Reading mutations in a minibinder against a YopX domain protein

The target, a YopX protein domain-containing protein from Bacteroidales: MKIESIKFKAKRLDGKGWAIGDLLHSYENGAIIVPIEGGGAFSVDPSTVCQFTGLKDCKGNELYEHDVIKNYPFIPSEIVWSEELSGYYLTYANGKIYEKPLGHYLSLGKFIAVGNKFDKEK

The starting binder, a helical miniprotein of 68 residues: NRKLRKELRESKKAYAEAKKDMRAKKKALKNPNLSSDKKSEYRRQIALLGEFMIGLKKNIKELEEALQ

Predicted structure:
């Protein structure tokens, strides 16, 4: 695993959207993200922490845990971590995971990120 | 079970659209003037559609059983 693939995003507690970078755990403040490019440190909602999958969509957007991706005509699918299978998978609308890992489907089709599960949280 | 019926309708619609798209792409592969790059793209799209249709069919069956 390359070091540049070890990063996270989470919703900032100040309501100003996503922070992306290094994740620090804190008992008193929950979680902190420090952007790789600098510019400070942000307190984030620990329940919204999403790990970078190491993979990109067909337009080069980095794909994170709980991102929702779409390939017409298919229903948009959330990327989830499977504890049992130790990998990232797509899901059906009822929450069940697809048979093969995320990378398999990305190699077959042109998927585009359309959002994240936590986009509506403030 | 309104949530389950909605999921069933959306899944059936997606299956039908995928099947229609697969047929169109298979027909397009019969064009003798199609570039090798376009042929490869259509074949990848057909493979993806097939995998999704298998999963959708399984999911539809499970939804129908839950609603019986």
């Amino acid at each position: 695993m390359k070091i540049e693939s070890i990063k996270f995003k989470a919703k900032r507690l100040d309501g100003k959207g996503w922070a992306i970078g290094d994740l620090l755990h804190s008992y008193e403040n929950g979680a902190i993200i420090v952007p790789i490019e600098g510019g400070g440190a942000f307190s984030v909602d620990p329940s919204t922490v999403c790990q970078f999958t190491g993979l990109k969509d067909c337009k080069g957007n980095e794909l994170y845990e709980h991102d929702v991706i779409k390939n017409y005509p298919f229903i948009p699918s959330e990327i989830v971590w499977s504890e049992e299978l130790s990998g990232y998978y797509l899901t059906y609308a009822n929450g069940k995971i697809y048979e093969k890992p995320l990378g398999h489907y990305l190699s077959l089709g042109k998927f585009i990120a359309v959002g994240n599960k936590f986009d509506k949280e403030k | 079970n309104r949530k389950l019926r909605k999921e069933l309708r959306e899944s059936k619609k997606a299956y039908a659209e995928a099947k229609k798209d697969m047929r169109a792409k298979k027909k397009a592969l019969k064009n003798p003037n199609l570039s090798s790059d376009k042929k490869s793209e259509y074949r990848r799209q057909i493979a993806l559609l097939g995998e999704f249709m298998i999963g959708l069919k399984k999911n539809i069956k499970e939804l129908e059983e839950a609603l019986q």

The target site is mostly loops, with a helical stretch carrying His104, Tyr105 and Leu108. It mixes aromatic side chains, including Phe74, Tyr92 and Tyr98, with several lysines. The binder meets it mainly through helix 2. Residues numbered above 68 belong to the target, and all others named here belong to the binder. Every structure and outcome is computed, with no experimental confirmation. Mutations are made on the working design, the best so far, and carried forward only if they improve it.

Does Ala18Val + Asn59Leu weaken the binder? Yes, predicted binding is weaker. No reliable bound arrangement emerges. Leucine cannot make Asn59's hydrogen bond to target Asn94, a possible cause, though the larger valine near Pro73 and Phe74 could also contribute.

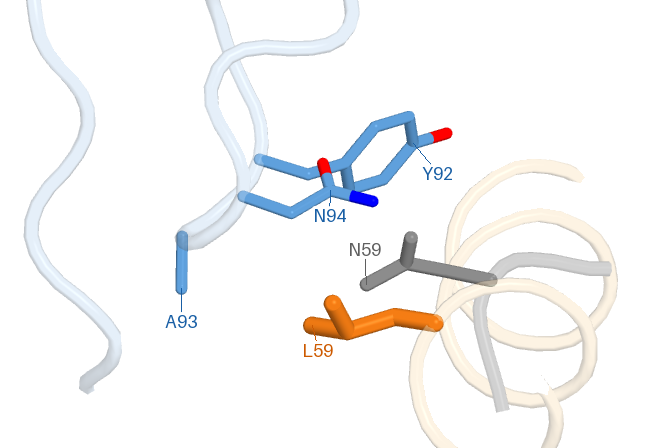
Asn59Leu beside target Tyr92 and Asn94, with the old side chain gray, the new one orange and target residues blue. Each close-up shows one of several predicted models, with close polar atoms joined by dashes; some don't hold up in repeat predictions, and the text doesn't count them.

Does Glu7Ala make the binder stick better? No, predicted binding stays roughly where it was. In helix 1, Glu7 rests against target Ala93 and Asn94, while alanine only grazes Ala93, suggesting that this packing contributes little.

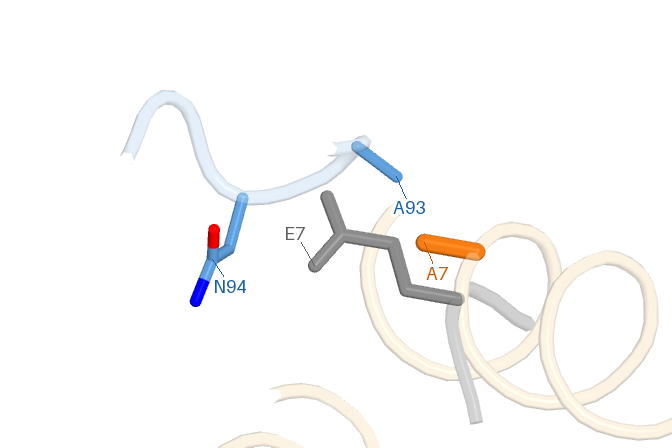
Glu7Ala beside target Ala93 and Asn94.

With Phe52Met, is binding tightened or loosened? Greatly tightened, by the look of the prediction, and this becomes the working design. In the middle of helix 2, phenylalanine contacts target Phe74 and Tyr98. Methionine keeps both and reaches Tyr105 and Phe111, while binder Ala18, Met53 and Leu56 settle against Phe74. A flexible chain probably fits among these aromatics better than a rigid ring.

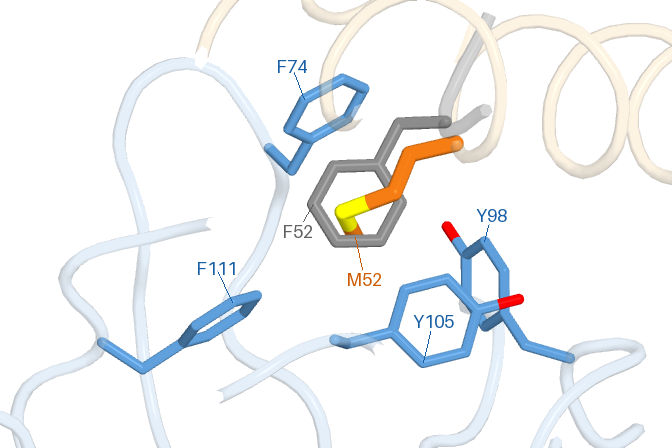
Phe52Met among target Phe74, Tyr98, Tyr105 and Phe111.

Does Ala18Val + Ala47Leu + Glu62Tyr help, hurt or do neither? It hurts predicted binding. Position 18 shifts from target Phe74 to Pro73, position 47 leaves Leu108, and Tyr62 trades the Lys96 salt bridge for packing against Tyr92 and Asn94. Binder Leu48 also loses Tyr105 and Phe111, suggesting a less favorable seating of the helix.

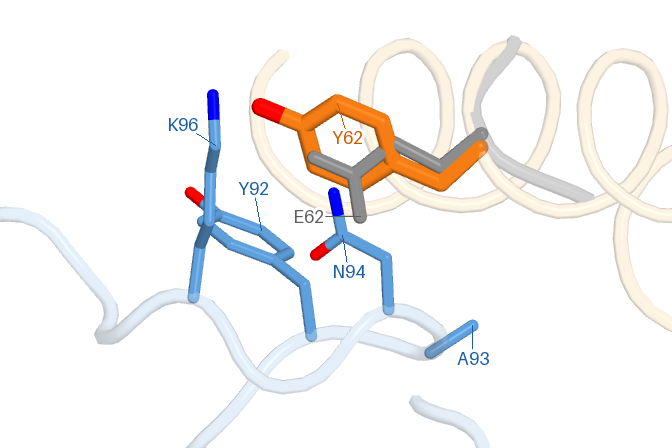
Glu62Tyr near target Tyr92, Asn94 and Lys96, with the old binder laid onto the new pose.

Does Arg44Lys + Leu49Tyr make a better binder? Yes, in the prediction, and both mutations are kept. Lys44 lies against target Leu108 as arginine did, while Tyr49 retains Phe74 and adds Pro73. Broader coverage of that loop may explain the gain, but neither mutation is tested alone.

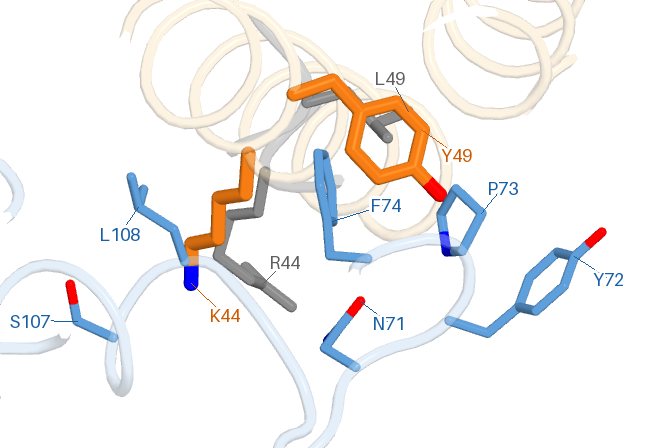
Arg44Lys + Leu49Tyr with target Pro73, Phe74 and Leu108.

Does Glu17Asp + Gln45Glu + Ala47Ile weaken the binder? No, it is predicted to be stronger, and all three join the working design. Ile47 packs against target Leu108, which alanine only brushed, while position 45 stays marginal. Asp17 keeps Pro73 but loses a hydrogen bond to Tyr72. Elsewhere, binder Glu41 gains a salt bridge to Lys110 and Tyr49 a hydrogen bond to the Tyr72 backbone, so the benefit may be partly indirect.

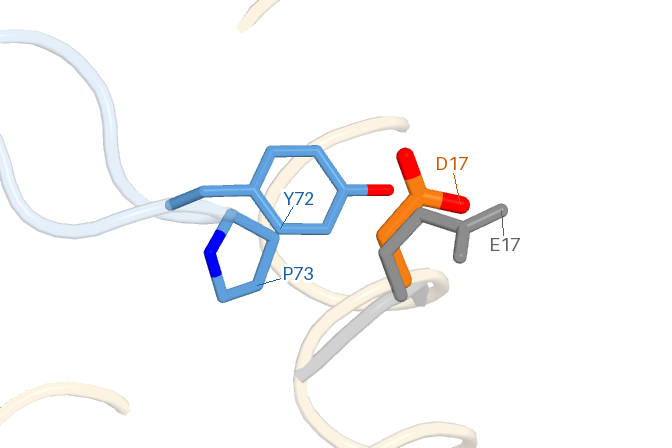
Glu17Asp beside target Tyr72 and Pro73.

Does Glu10Asp + Tyr49Glu improve the binder's hold? No, modelled binding is about the same. Position 10 skims target Ile75 either way. Glu49 gives up Pro73 and the Tyr72 backbone bond but still meets Phe74, so tyrosine appears replaceable here.

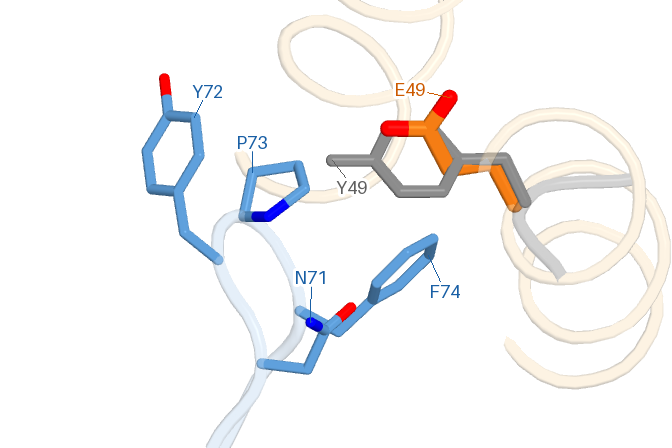
Tyr49Glu beside target Tyr72, Pro73 and Phe74.

With Ala14Arg + Glu41Tyr + Gly55Leu, is binding tightened or loosened? Loosened, according to the prediction. Arg14 keeps target Ile75 and adds contacts, including hydrogen bonds to the Pro73 and Phe74 backbone, and Leu55 leans on Tyr98, which glycine hardly reached. However, Tyr41 forfeits the Lys110 salt bridge, binder Ala18 leaves Phe74, and Tyr49 loses its hydrogen bond. The losses may outweigh the additions.

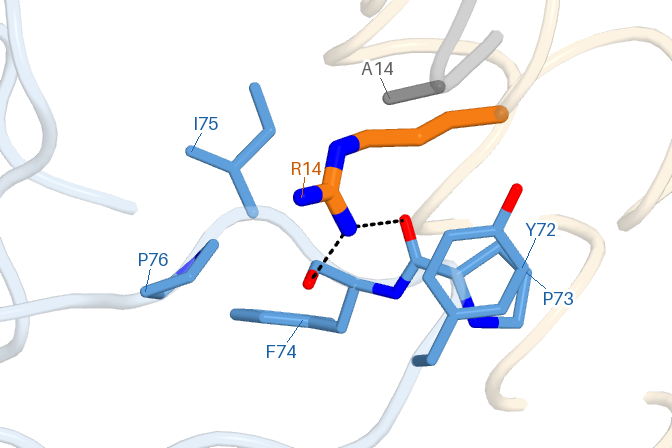
Ala14Arg beside target Tyr72, Pro73, Phe74 and Ile75.

Is Lys58Glu + Glu62Asp helpful, harmful or neutral? Neutral, as computed. Both helix 2 positions had only faint contact in the working design. Glu58 now hydrogen-bonds to target Tyr92 and Asp62 pairs with Lys96, but binder Asn59 slips off Tyr92. Polar bonds compete with water, which may limit their value.

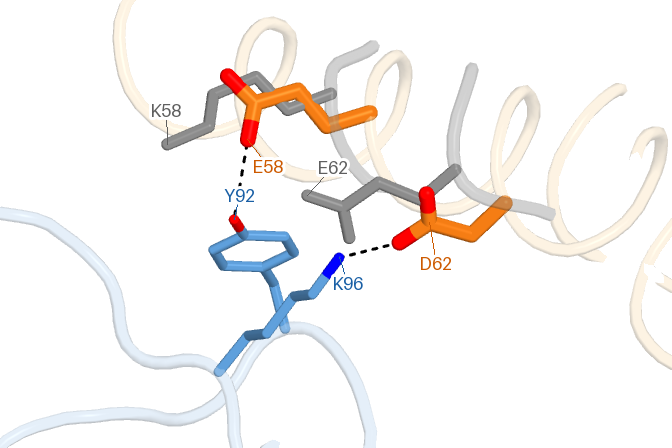
Lys58Glu + Glu62Asp with target Tyr92 and Lys96.

Does Leu48Val + Met52Glu make a better binder? No, it is predicted to be much the same. Valine preserves leucine's contacts with target Tyr105, Leu108 and Phe111. Glu52 loses Tyr105 but keeps the other aromatics and hydrogen-bonds to Asn71 and Tyr98, perhaps offsetting the cost of placing a charge there.

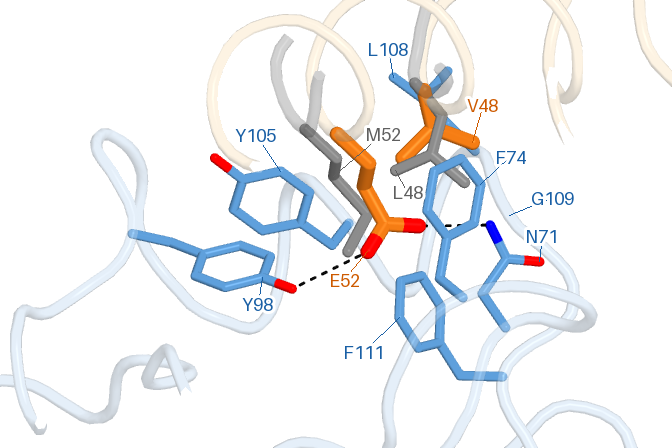
Leu48Val + Met52Glu with target Asn71, Tyr98, Tyr105 and Phe111.

Does Lys44Met + Glu62Ala weaken the binder? No, expected binding is essentially unchanged. Methionine takes over lysine's contact with target Leu108, which apparently needs no charge. Ala62 sacrifices only glancing contact with Tyr92 and Lys96.

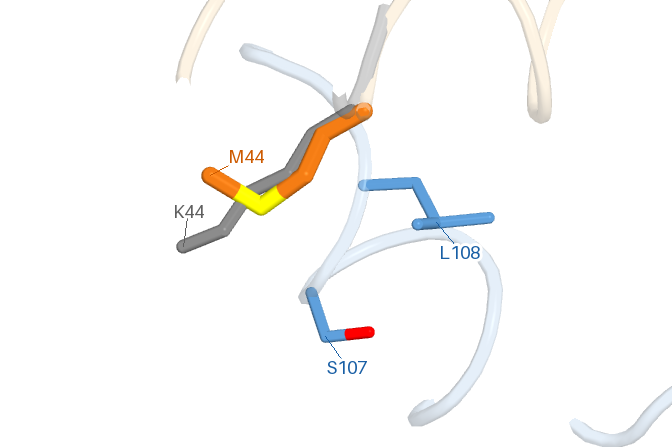
Lys44Met beside target Ser107 and Leu108.

Does Tyr49Leu + Met52Arg make the binder stick better? No, predicted binding is far worse. The complex can no longer be modelled with confidence. Leucine served at 49 earlier, so suspicion falls on arginine, which would bring a long, positive side chain into methionine's aromatic pocket.

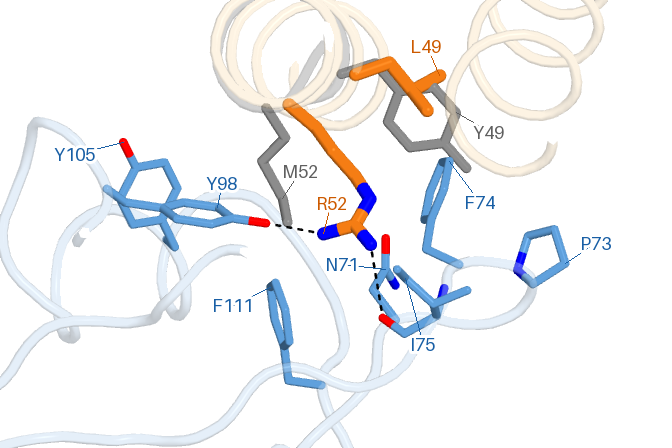
Tyr49Leu + Met52Arg with target Pro73, Phe74, Tyr98 and Tyr105.

With Ala14Val + Glu51Tyr, is binding tightened or loosened? Loosened, as modelled. Val14 adds target Phe74 to its Ile75 contact, while binder Leu56 loses Phe74. Tyr51 spreads across Lys100, His104, Tyr105 and Leu108, but this may be poor compensation for glutamate's salt bridge to Lys100 and hydrogen bond to His104.

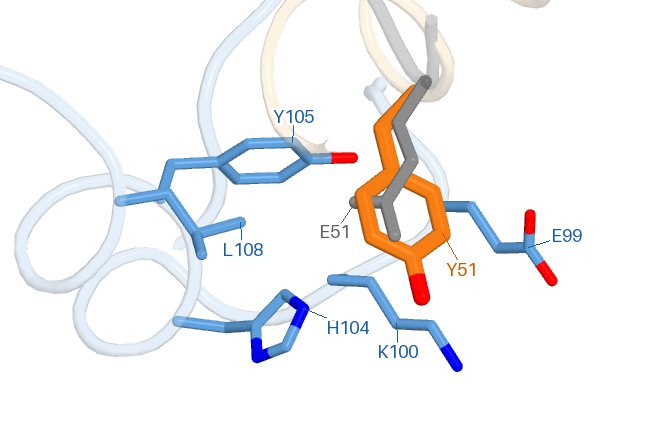
Glu51Tyr beside target Lys100, His104, Tyr105 and Leu108.

Does Lys44Asn + Ile47Thr + Tyr49Arg help, hurt or do neither? Neither, in the prediction. Asn44 and Thr47 still reach target Leu108. Arg49 keeps Phe74 and the Tyr72 backbone bond, exchanging Pro73 for a hydrogen bond to Asn71. Binder Glu41 loses its Lys110 salt bridge without an evident net cost.

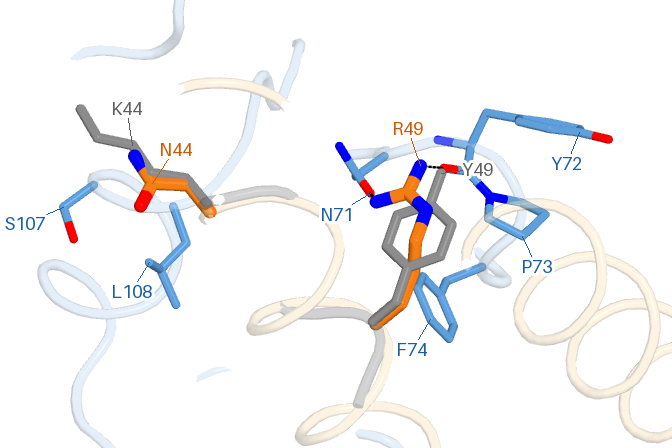
Lys44Asn + Tyr49Arg with target Asn71, Tyr72, Phe74 and Leu108.

Does Glu45Asp + Glu51Asn + Leu56Arg make a better binder? No, a far worse one is predicted, with no dependable placement on the target. Position 45 was marginal, so the likelier causes are removing the charge that pairs with target Lys100 and replacing the leucine against Phe74 with a charged residue.

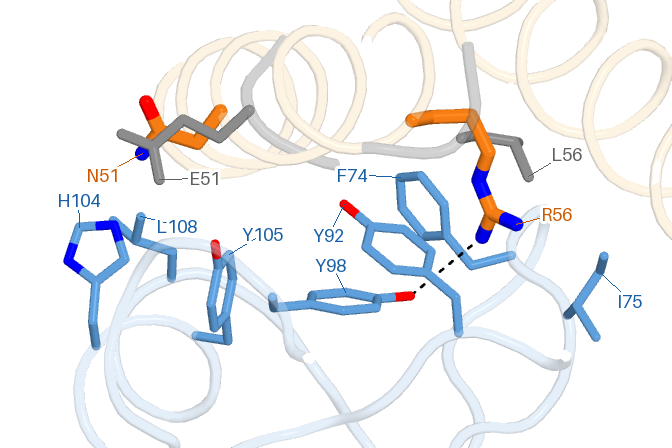
Glu51Asn + Leu56Arg with target Phe74, Tyr92 and His104.

Does Glu7Ala + Asp21Leu weaken the binder? No, computed binding is stronger, and both enter the working design. Neither helix 1 position had a lasting target contact. Leu21 now lies against target Tyr72 and Pro73, while Ala7 just brushes Ala93. Since Glu7Ala alone was neutral earlier, the new hydrophobic contact is the likely source of the gain.

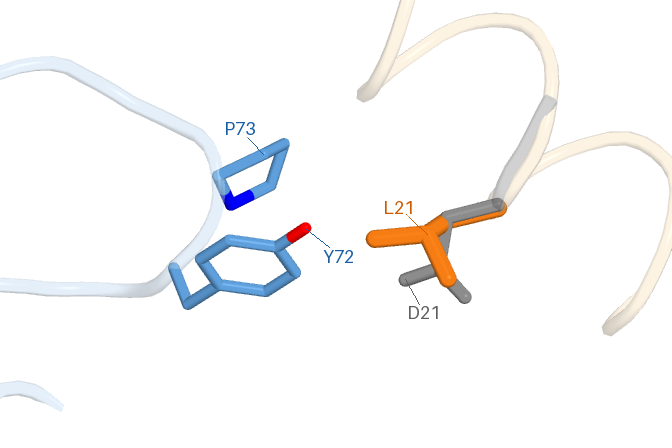
Asp21Leu beside target Tyr72 and Pro73.

Does Glu41Asp + Met53His + Gly55Ile improve the binder's hold? No, it worsens predicted binding. Asp41 preserves the salt bridge to target Lys110, but His53 nearly loses methionine's contact with Phe74. Ile55 presses on Tyr92 and Tyr98 where glycine's backbone bonded to Tyr92, and binder Asn59 loses its bond to Asn94. Bulk at 55 may hinder close approach.

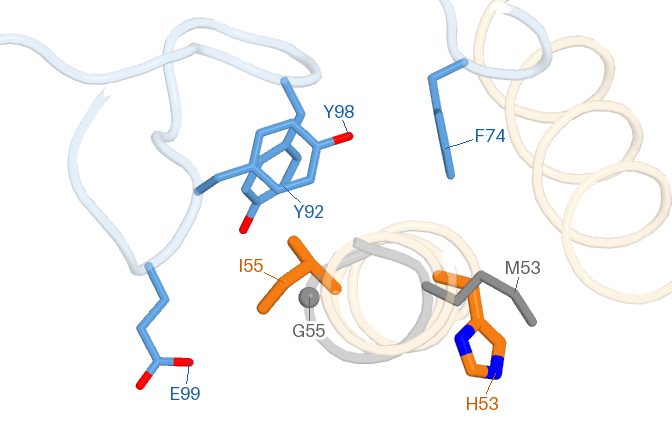
Met53His + Gly55Ile with target Phe74, Tyr92 and Tyr98.

With Leu21Ala + Lys44Phe + Met52Asp, is binding tightened or loosened? Greatly loosened, in the prediction. No trustworthy complex remains to explain why. Alanine probably surrenders leucine's packing, phenylalanine adds bulk by target Leu108, and aspartate may bury a charge while being too short for the hydrogen bonds that Glu52 made.

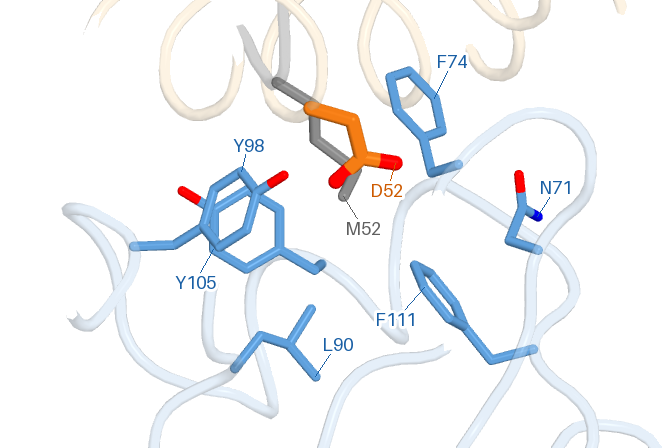
Met52Asp among target Asn71, Phe74, Tyr98 and Tyr105, with the variant laid onto the earlier design's pose.

The best design overall carries Glu7Ala + Glu17Asp + Asp21Leu + Arg44Lys + Gln45Glu + Ala47Ile + Leu49Tyr + Phe52Met. Its interface is confidently modelled, and it is predicted to bind far better than the start.

Its sequence: NRKLRKALRESKKAYADAKKLMRAKKKALKNPNLSSDKKSEYRKEIILYGEMMIGLKKNIKELEEALQ

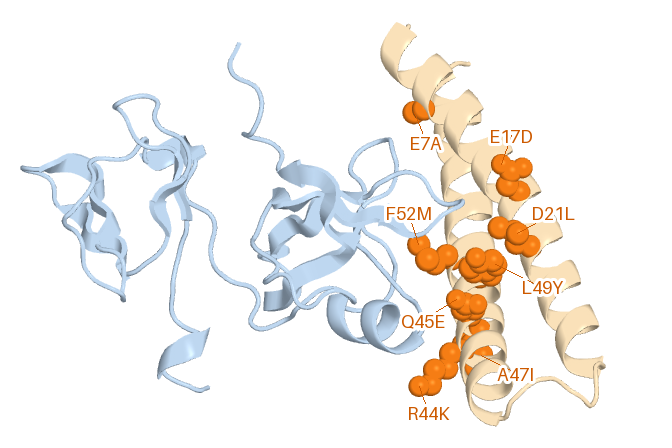
The final complex, with the target pale blue, the binder pale orange and mutated side chains as orange spheres.

The predictions favor a hydrophobic center on helix 2: flexible methionine at 52 among the target's aromatics, leucine or valine at 48, and Met53 and Leu56 against Phe74. Leucine at 21 appears to extend this surface onto target Tyr72 and Pro73. Around it, they favor Glu51 facing Lys100 and His104, Asn59 facing Asn94, and small residues at 18 and 55. Binder positions 44, 47 and 49 accept varied side chains that keep contact with Leu108 or Phe74.

The predictions disfavor phenylalanine at 52. Judging only from combined mutations, they also disfavor arginine or aspartate there, arginine at 56, bulk at 18 or 55, and loss of the negative charge at 51.